# Mutating a minibinder against a thioredoxin family protein

The target was a thioredoxin family protein from Gemmatimonadota.

Target sequence: MHLAFFHAPWCEVCHEKAPVAEAIAHDAGMELERWDIEEPKGKAEYERLRMKQVPTLALIAGERVPFRLIGAMITPENVQHMLAMHGPGASGA

Starting minibinder: GESMKTFKIRVEDGTLILEDNDGTTYTYSLEELGIPPDVTMDEEFVLEEDEVEEFTEEELAALEELGKKNPIVAVILAAILIIKPILKALRQ

The two are predicted to dock like this:
Amino acid sequence: MHLAFFHAPWCEVCHEKAPVAEAIAHDAGMELERWDIEEPKGKAEYERLRMKQVPTLALIAGERVPFRLIGAMITPENVQHMLAMHGPGASGA
Amino acid sequence: GESMKTFKIRVEDGTLILEDNDGTTYTYSLEELGIPPDVTMDEEFVLEEDEVEEFTEEELAALEELGKKNPIVAVILAAILIIKPILKALRQ
């Protein structure tokens, strides 16, 4: 399992939300993949996972996406909550 | 090619408002949807029809859980669940 953050250079909200994604991934000890959808590899990943907008923060579990948060849904509280329920440490003390 | 069908989502005075790109407006009481009527959204949220269709059952279940604690997520989820049958009816 790892987090993936989809973004683009023209996306102002992406710049605002990137620090949220980075801080939460760091604090959780999780890998964060950063995908620029204007780059060939990022565009391929965006299309492979059927992502439809930026910013998108998703939990990736192989071929599954247990959750995705889009736009204004990306907040520290929401990301922490979703990782607590669906992340690798989801044994939930 | 024809434009993709899109829906603008906003909240005003305890009311969920969906406006499609043809100008058709759908309105719903937040209270009747089980959403706190004092929720506010500062900006419009836009969903395209293919985006609404791409949310999987697993993803919708995750949003449903989150929506119990976040009224804005509850609004967006309600919009997705309302738009799905609208799109289905339009294809018939």

All structures and outcomes here were predicted computationally and have not been tested experimentally.

Round 1. Glu51Ala/Glu59Tyr/Glu65Arg was expected to weaken the complex greatly. The three helical glutamates had provided hydrogen bonds to target Gln53, a salt bridge to target Arg68 and a hydrogen bond to target His86, respectively. The variant could not be placed reliably on the target, and the starting design remained the template.

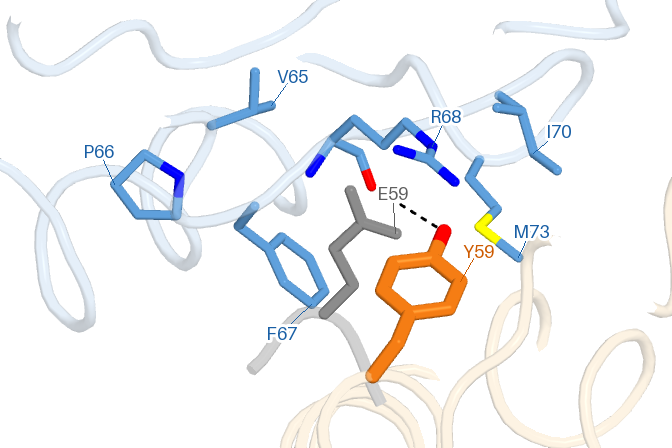
Glu59Tyr near target Val65, Pro66 and Arg68, with the old side chain in gray, the new in orange and target residues in blue. Throughout, dashed lines are the polar contacts of just the one model drawn; the text counts only contacts that most of the models share.

Round 2. Given Phe45Asp/Glu65Asp, the model expected essentially unaltered binding. On the binder's fourth strand, Phe45 had rested against target Ile70, whereas aspartate only grazed that area. Asp65 traded contacts with target Met85 and His86 for a hydrogen bond to His81, and binder Ala62 settled against target His86. Gains may have offset losses, and neither mutation was kept.

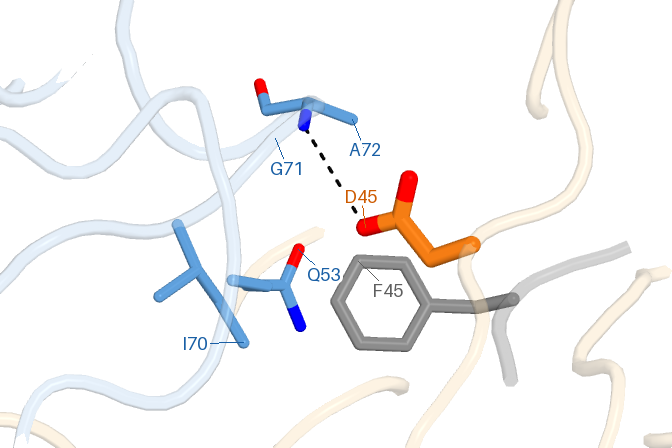
Phe45Asp beside target Ile70, Gly71 and Ala72.

Round 3. Once Glu54Asp/Phe55Tyr was introduced, the design became a tighter binder in the prediction. In the first helix, the shorter Asp54 kept the salt bridge to target Arg50 but no longer lay against Lys52. In the following loop, Tyr55 preserved the aromatic contact with target Arg68, and elsewhere binder Phe45 reached target Ala72. Neither mutation could be credited alone, and both entered the template.

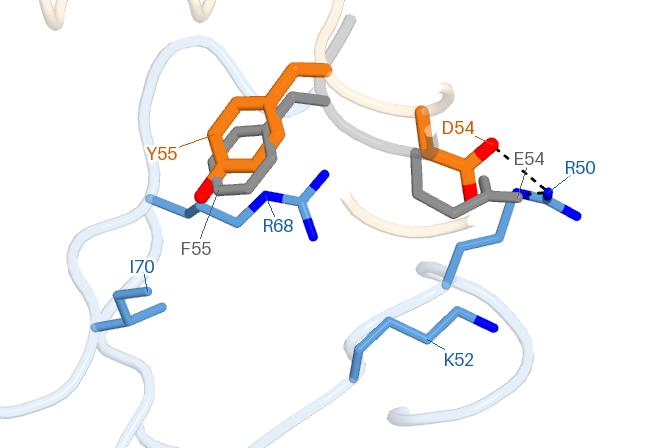
Glu54Asp and Phe55Tyr with target Arg50, Lys52 and Arg68.

Round 4. With Glu51Val, predicted binding deteriorated. Valine touched target Lys52 and Gln53 but could not form glutamate's hydrogen bond to Gln53. New hydrogen bonds from binder Glu48 and Tyr55 apparently did not compensate. Valine's branched side chain is also a poorer fit for a helix, and the template kept Glu51.

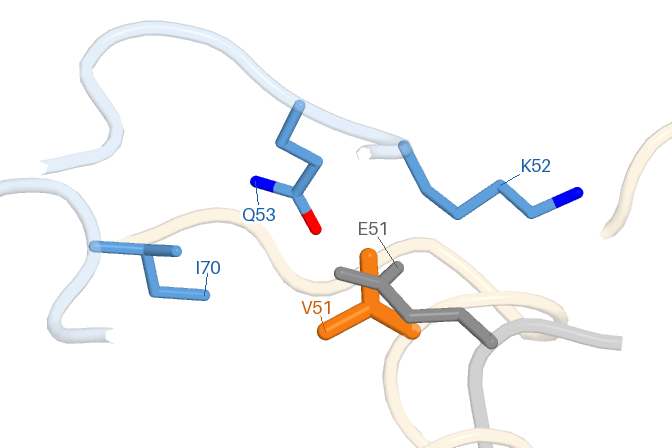
Glu51Val next to target Lys52 and Gln53.

Round 5. Phe45Glu/Glu51Val was expected to leave the complex much weaker. Glu45 hydrogen-bonded to the backbone of target Ala72 but gave up the ring's contacts with Ile70 and Met73. Val51 again lacked the bond to target Gln53, and the salt bridge between binder Asp54 and target Arg50 disappeared. The pair was discarded.

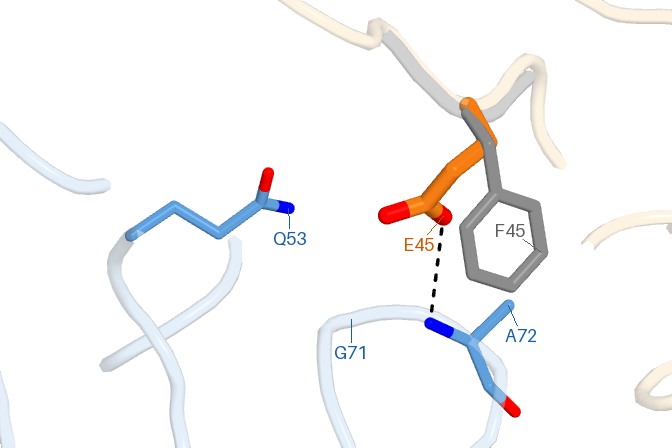
Phe45Glu near target Gln53, Gly71 and Ala72, with the old binder superimposed on the new pose.

Round 6. For Asp50Ser/Asp54Ser/Glu58Asp, the model expected sharply diminished binding. These acids had paired with target Lys52, Arg50 and Arg64, respectively. Serine carries no charge and aspartate has less reach than glutamate, so all three salt bridges were probably compromised. No dependable binding arrangement emerged, and the template stood.

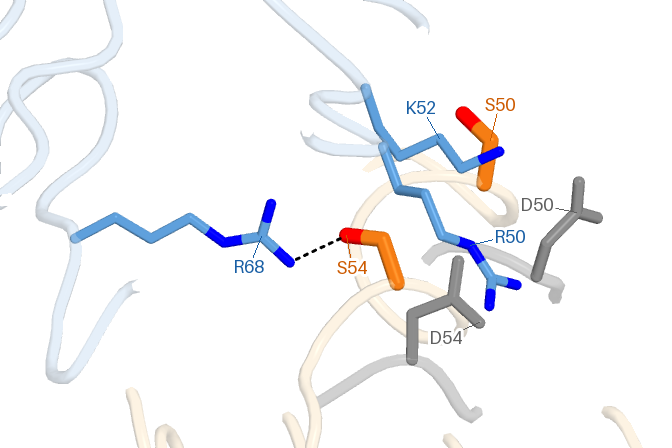
Asp50Ser and Asp54Ser with target Arg50, Lys52 and Arg68.

Round 7. Introducing Tyr55Ile gave a far weaker predicted binder, and it was rejected. Tyrosine, like phenylalanine before it, had lain against target Arg68, but with isoleucine the complex could not be modelled convincingly. A flat ring can stack on arginine's charged group in a way that a branched aliphatic chain cannot, which may explain the preference.

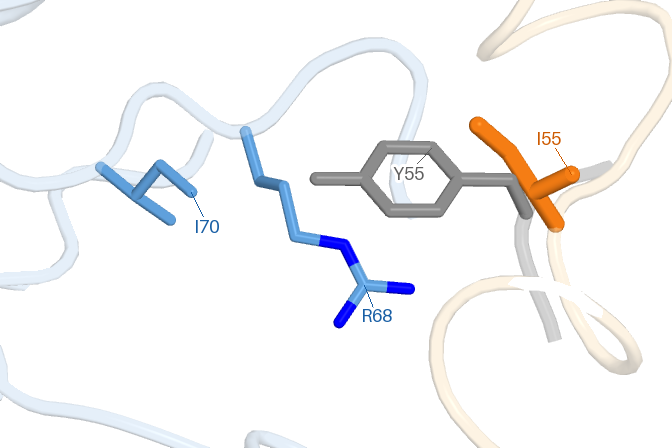
Tyr55Ile near target Arg68 and Ile70, with the variant superimposed on the earlier design's pose.

Round 8. With Ala62Ser, predicted binding improved. In the second helix, alanine had simply touched target His86. Serine hydrogen-bonded to that histidine and to the backbone of target Pro66, and also contacted Met82. Its small hydroxyl seemed to satisfy nearby polar groups without crowding them, and Ser62 joined the template.

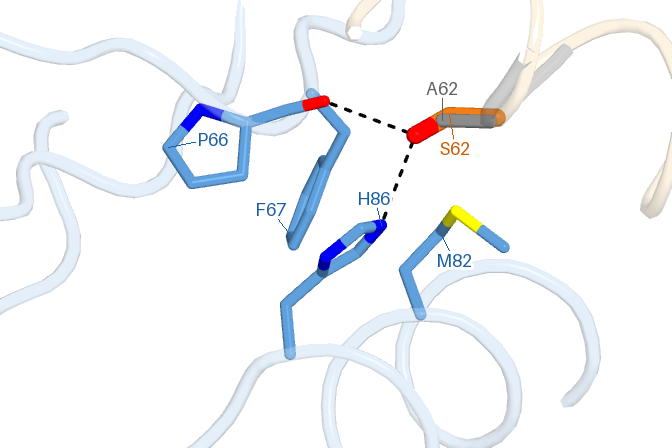
Ala62Ser among target Pro66, Phe67, Met82 and His86.

Round 9. Glu51Val, now on the Ser62 template, was expected to weaken the complex severely. Valine again touched target Lys52 and Gln53 at the cost of the hydrogen bond to Gln53. The contacts did not explain why the penalty exceeded that in round 4. Glu51 stayed.

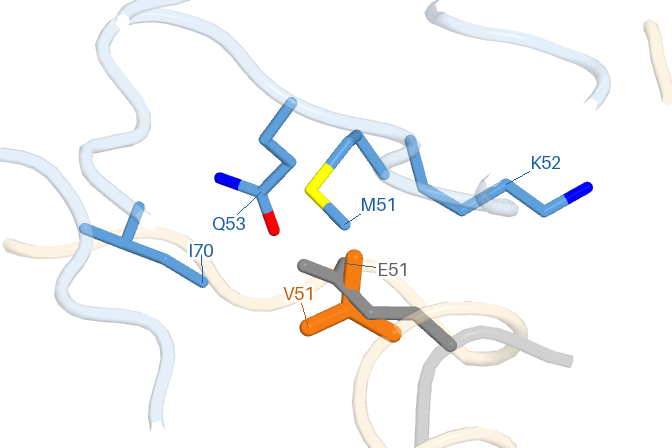
Glu51Val with target Met51, Lys52 and Gln53.

Round 10. Given Phe45Glu/Glu51Val/Ile72Phe, the model expected greatly diminished binding. In the binder's third helix, Phe72 reached target Ala72 and Met73, where isoleucine had made no lasting contact. However, Glu45 lost target Ile70 and Met73, and Val51 lost the hydrogen bond to target Gln53. The added ring did not rescue the variant, and it was dropped.

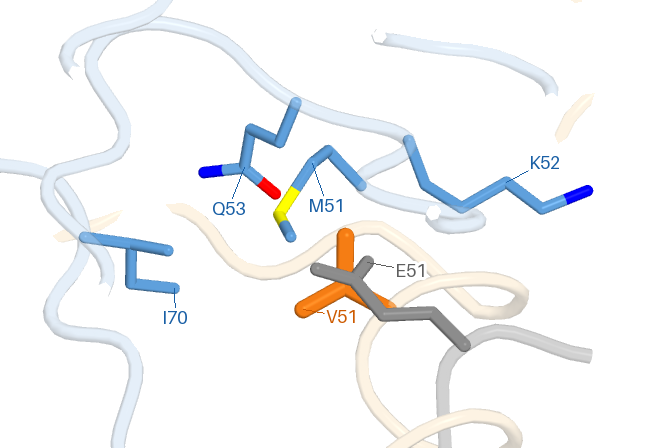
Glu51Val beside target Lys52, Gln53 and Ile70.

Round 11. Once Asp50Glu/Glu58Asn was introduced, the predicted binder became much weaker. The longer Glu50 formed salt bridges to both Lys52 and Arg50 of the target. Neutral Asn58, though, lost glutamate's contacts with target Arg64 and Pro66, and binder Ser62 also let go of Pro66. Position 58 was the likelier cause, although it was not tested alone. The template was unchanged.

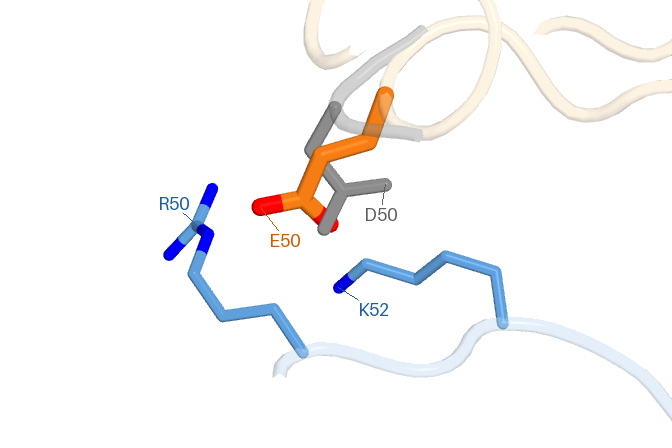
Asp50Glu with target Arg50 and Lys52.

Round 12. With Phe45Glu/Ile72Phe, predicted binding fell steeply. Glu45 merely brushed target Gln53 and Ala72. Phe72 lay against target Ala72 and Met73, but binder Val73 lost its contact with that methionine, so the new ring may have displaced existing packing. Neither mutation was retained.

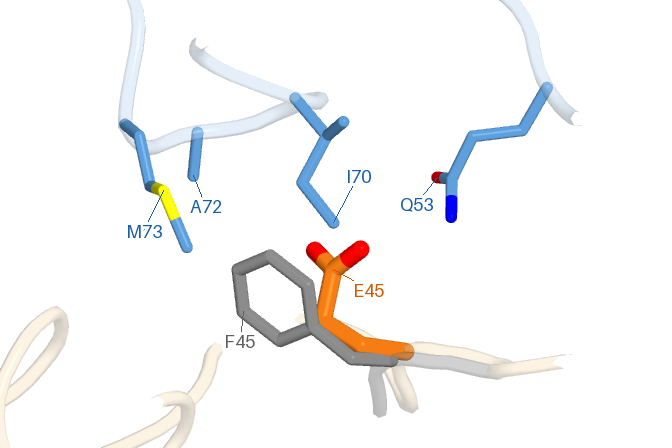
Phe45Glu near target Gln53, Ile70, Ala72 and Met73.

Round 13. Phe45Glu alone was expected to weaken the complex, and it was not adopted. A hydrogen bond to the backbone of target Ala72 replaced the ring's packing on Ile70, Ala72 and Met73, apparently a poor trade on this nonpolar patch. The loss was milder than in round 12, suggesting that Phe72 had added to the damage there.

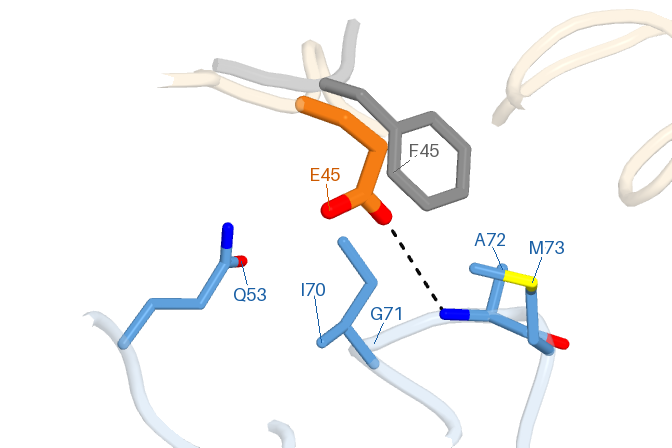
Phe45Glu beside target Ile70, Gly71, Ala72 and Met73.

Round 14. For Phe45Glu/Glu51Val on the Ser62 template, the model expected much poorer binding. Besides the local losses seen in round 5, binder Glu58 separated from target Arg64 and Pro66, and Ser62 lost its bond to the Pro66 backbone. Binder Glu43 also approached the like-charged target Glu16. The disturbance seemed to spread across the interface, and the pair was set aside.

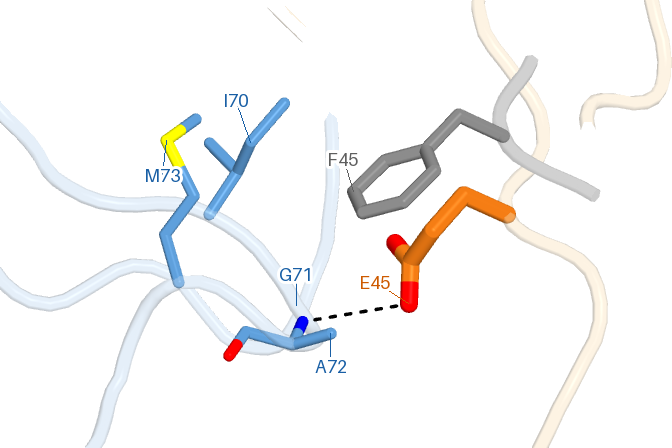
Phe45Glu with target Ile70, Gly71, Ala72 and Met73.

Round 15. Introducing Glu44Asp/Phe45Glu/Ala74Gly produced a weaker predicted binder. Binder positions 44, in a loop, and 74, in the third helix, made no persistent target contact before or after. Glu45 only skimmed the target. The outcome resembled that of Phe45Glu alone, which pointed to the missing ring, and the template was kept.

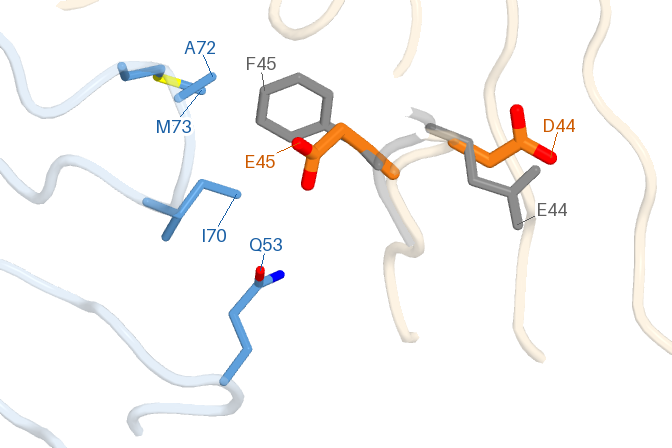
Glu44Asp and Phe45Glu near target Gln53, Ile70, Ala72 and Met73.

Round 16. With Lys69Ile/Ile72Phe, predicted binding held roughly steady. In the second helix, Ile69 rested on target His81, which lysine had not consistently touched in this template. Phe72 met target Ala72 and Met73, while binder Phe45 and Val73 lost their respective contacts with those residues. Packing appeared mostly redistributed, and neither mutation was carried forward.

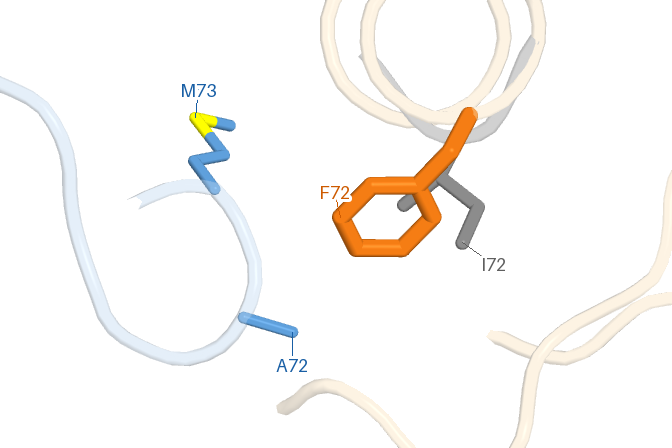
Ile72Phe against target Ala72 and Met73.

Round 17. Glu2Ser/Lys69Ile/Ile76Val was expected to strengthen the complex. Ile69 again lay on target His81, the smaller Val76 in the third helix maintained contact with target Met73, and binder position 2 still had no steady target partner. Binder Ser62 lost contact with target Met82. The added nonpolar packing may have helped, but no mutation was isolated. All three entered the template.

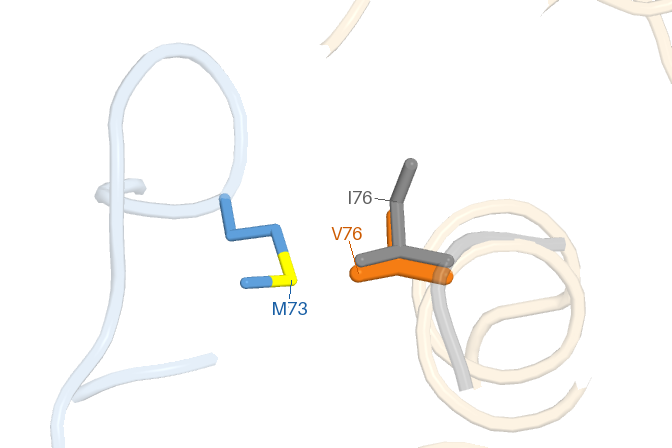
Ile76Val beside target Met73.

Round 18. Given Asp50Asn/Glu59Lys, the model expected far poorer binding. Asparagine removed the charge that had paired with target Lys52, while lysine put a positive charge where glutamate had bridged to target Arg68. Lost attraction and new repulsion plausibly explained why no reliable complex was found. The template was retained.

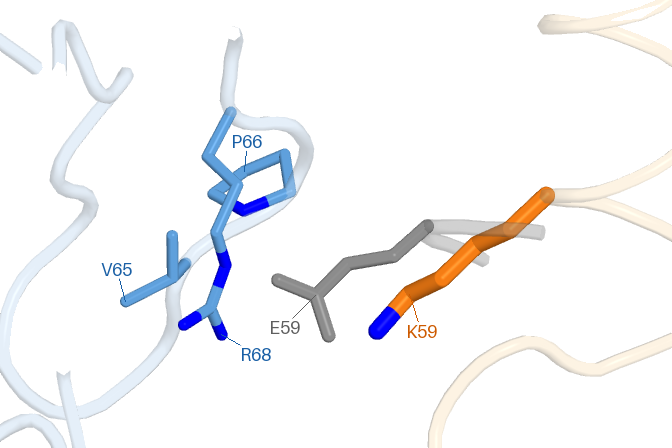
Glu59Lys near target Val65, Pro66 and Arg68.

The best design overall came from round 17 and carried Glu2Ser/Glu54Asp/Phe55Tyr/Ala62Ser/Lys69Ile/Ile76Val. Its interface was modelled with confidence, and it was predicted to bind far better than the starting design.

Final sequence: GSSMKTFKIRVEDGTLILEDNDGTTYTYSLEELGIPPDVTMDEEFVLEEDEVEDYTEEELASLEELGKINPIVAVVLAAILIIKPILKALRQ

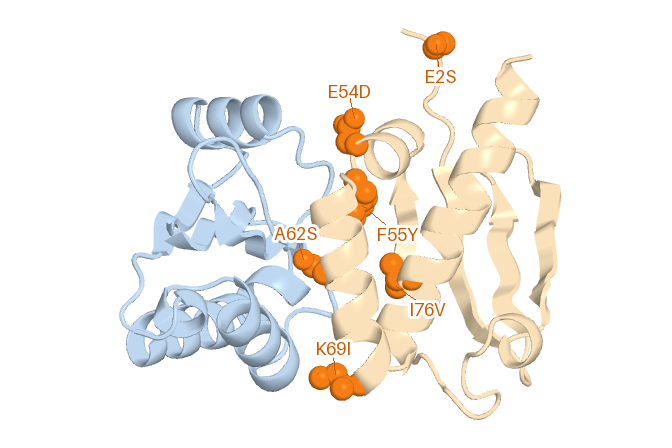
The final complex, with the target in pale blue, the binder in pale orange and side chains that differ from the start as orange spheres.

For this target, the predictions favored acids at binder positions 50, 54, 58 and 59, facing target Lys52, Arg50, Arg64 and Arg68, respectively. Every variant that neutralized or reversed any of them did much worse, though always alongside other mutations. Single mutations gave clearer support to Glu51 for hydrogen bonding to target Gln53, an aromatic ring at 55 against target Arg68, and a small hydroxyl at 62 between target Pro66 and His86.

Nonpolar side chains made up most of the remaining interface: Phe45 on target Ile70, Ala72 and Met73, Leu66 and Ile69 around target His81, and Val73 and Val76 on target Met73. The predictions argued against valine at binder position 51, isoleucine at 55 and glutamate at 45, although aspartate at 45 was tolerated alongside Glu65Asp in the starting design. Extra bulk at binder position 72 brought new contacts but no predicted gain.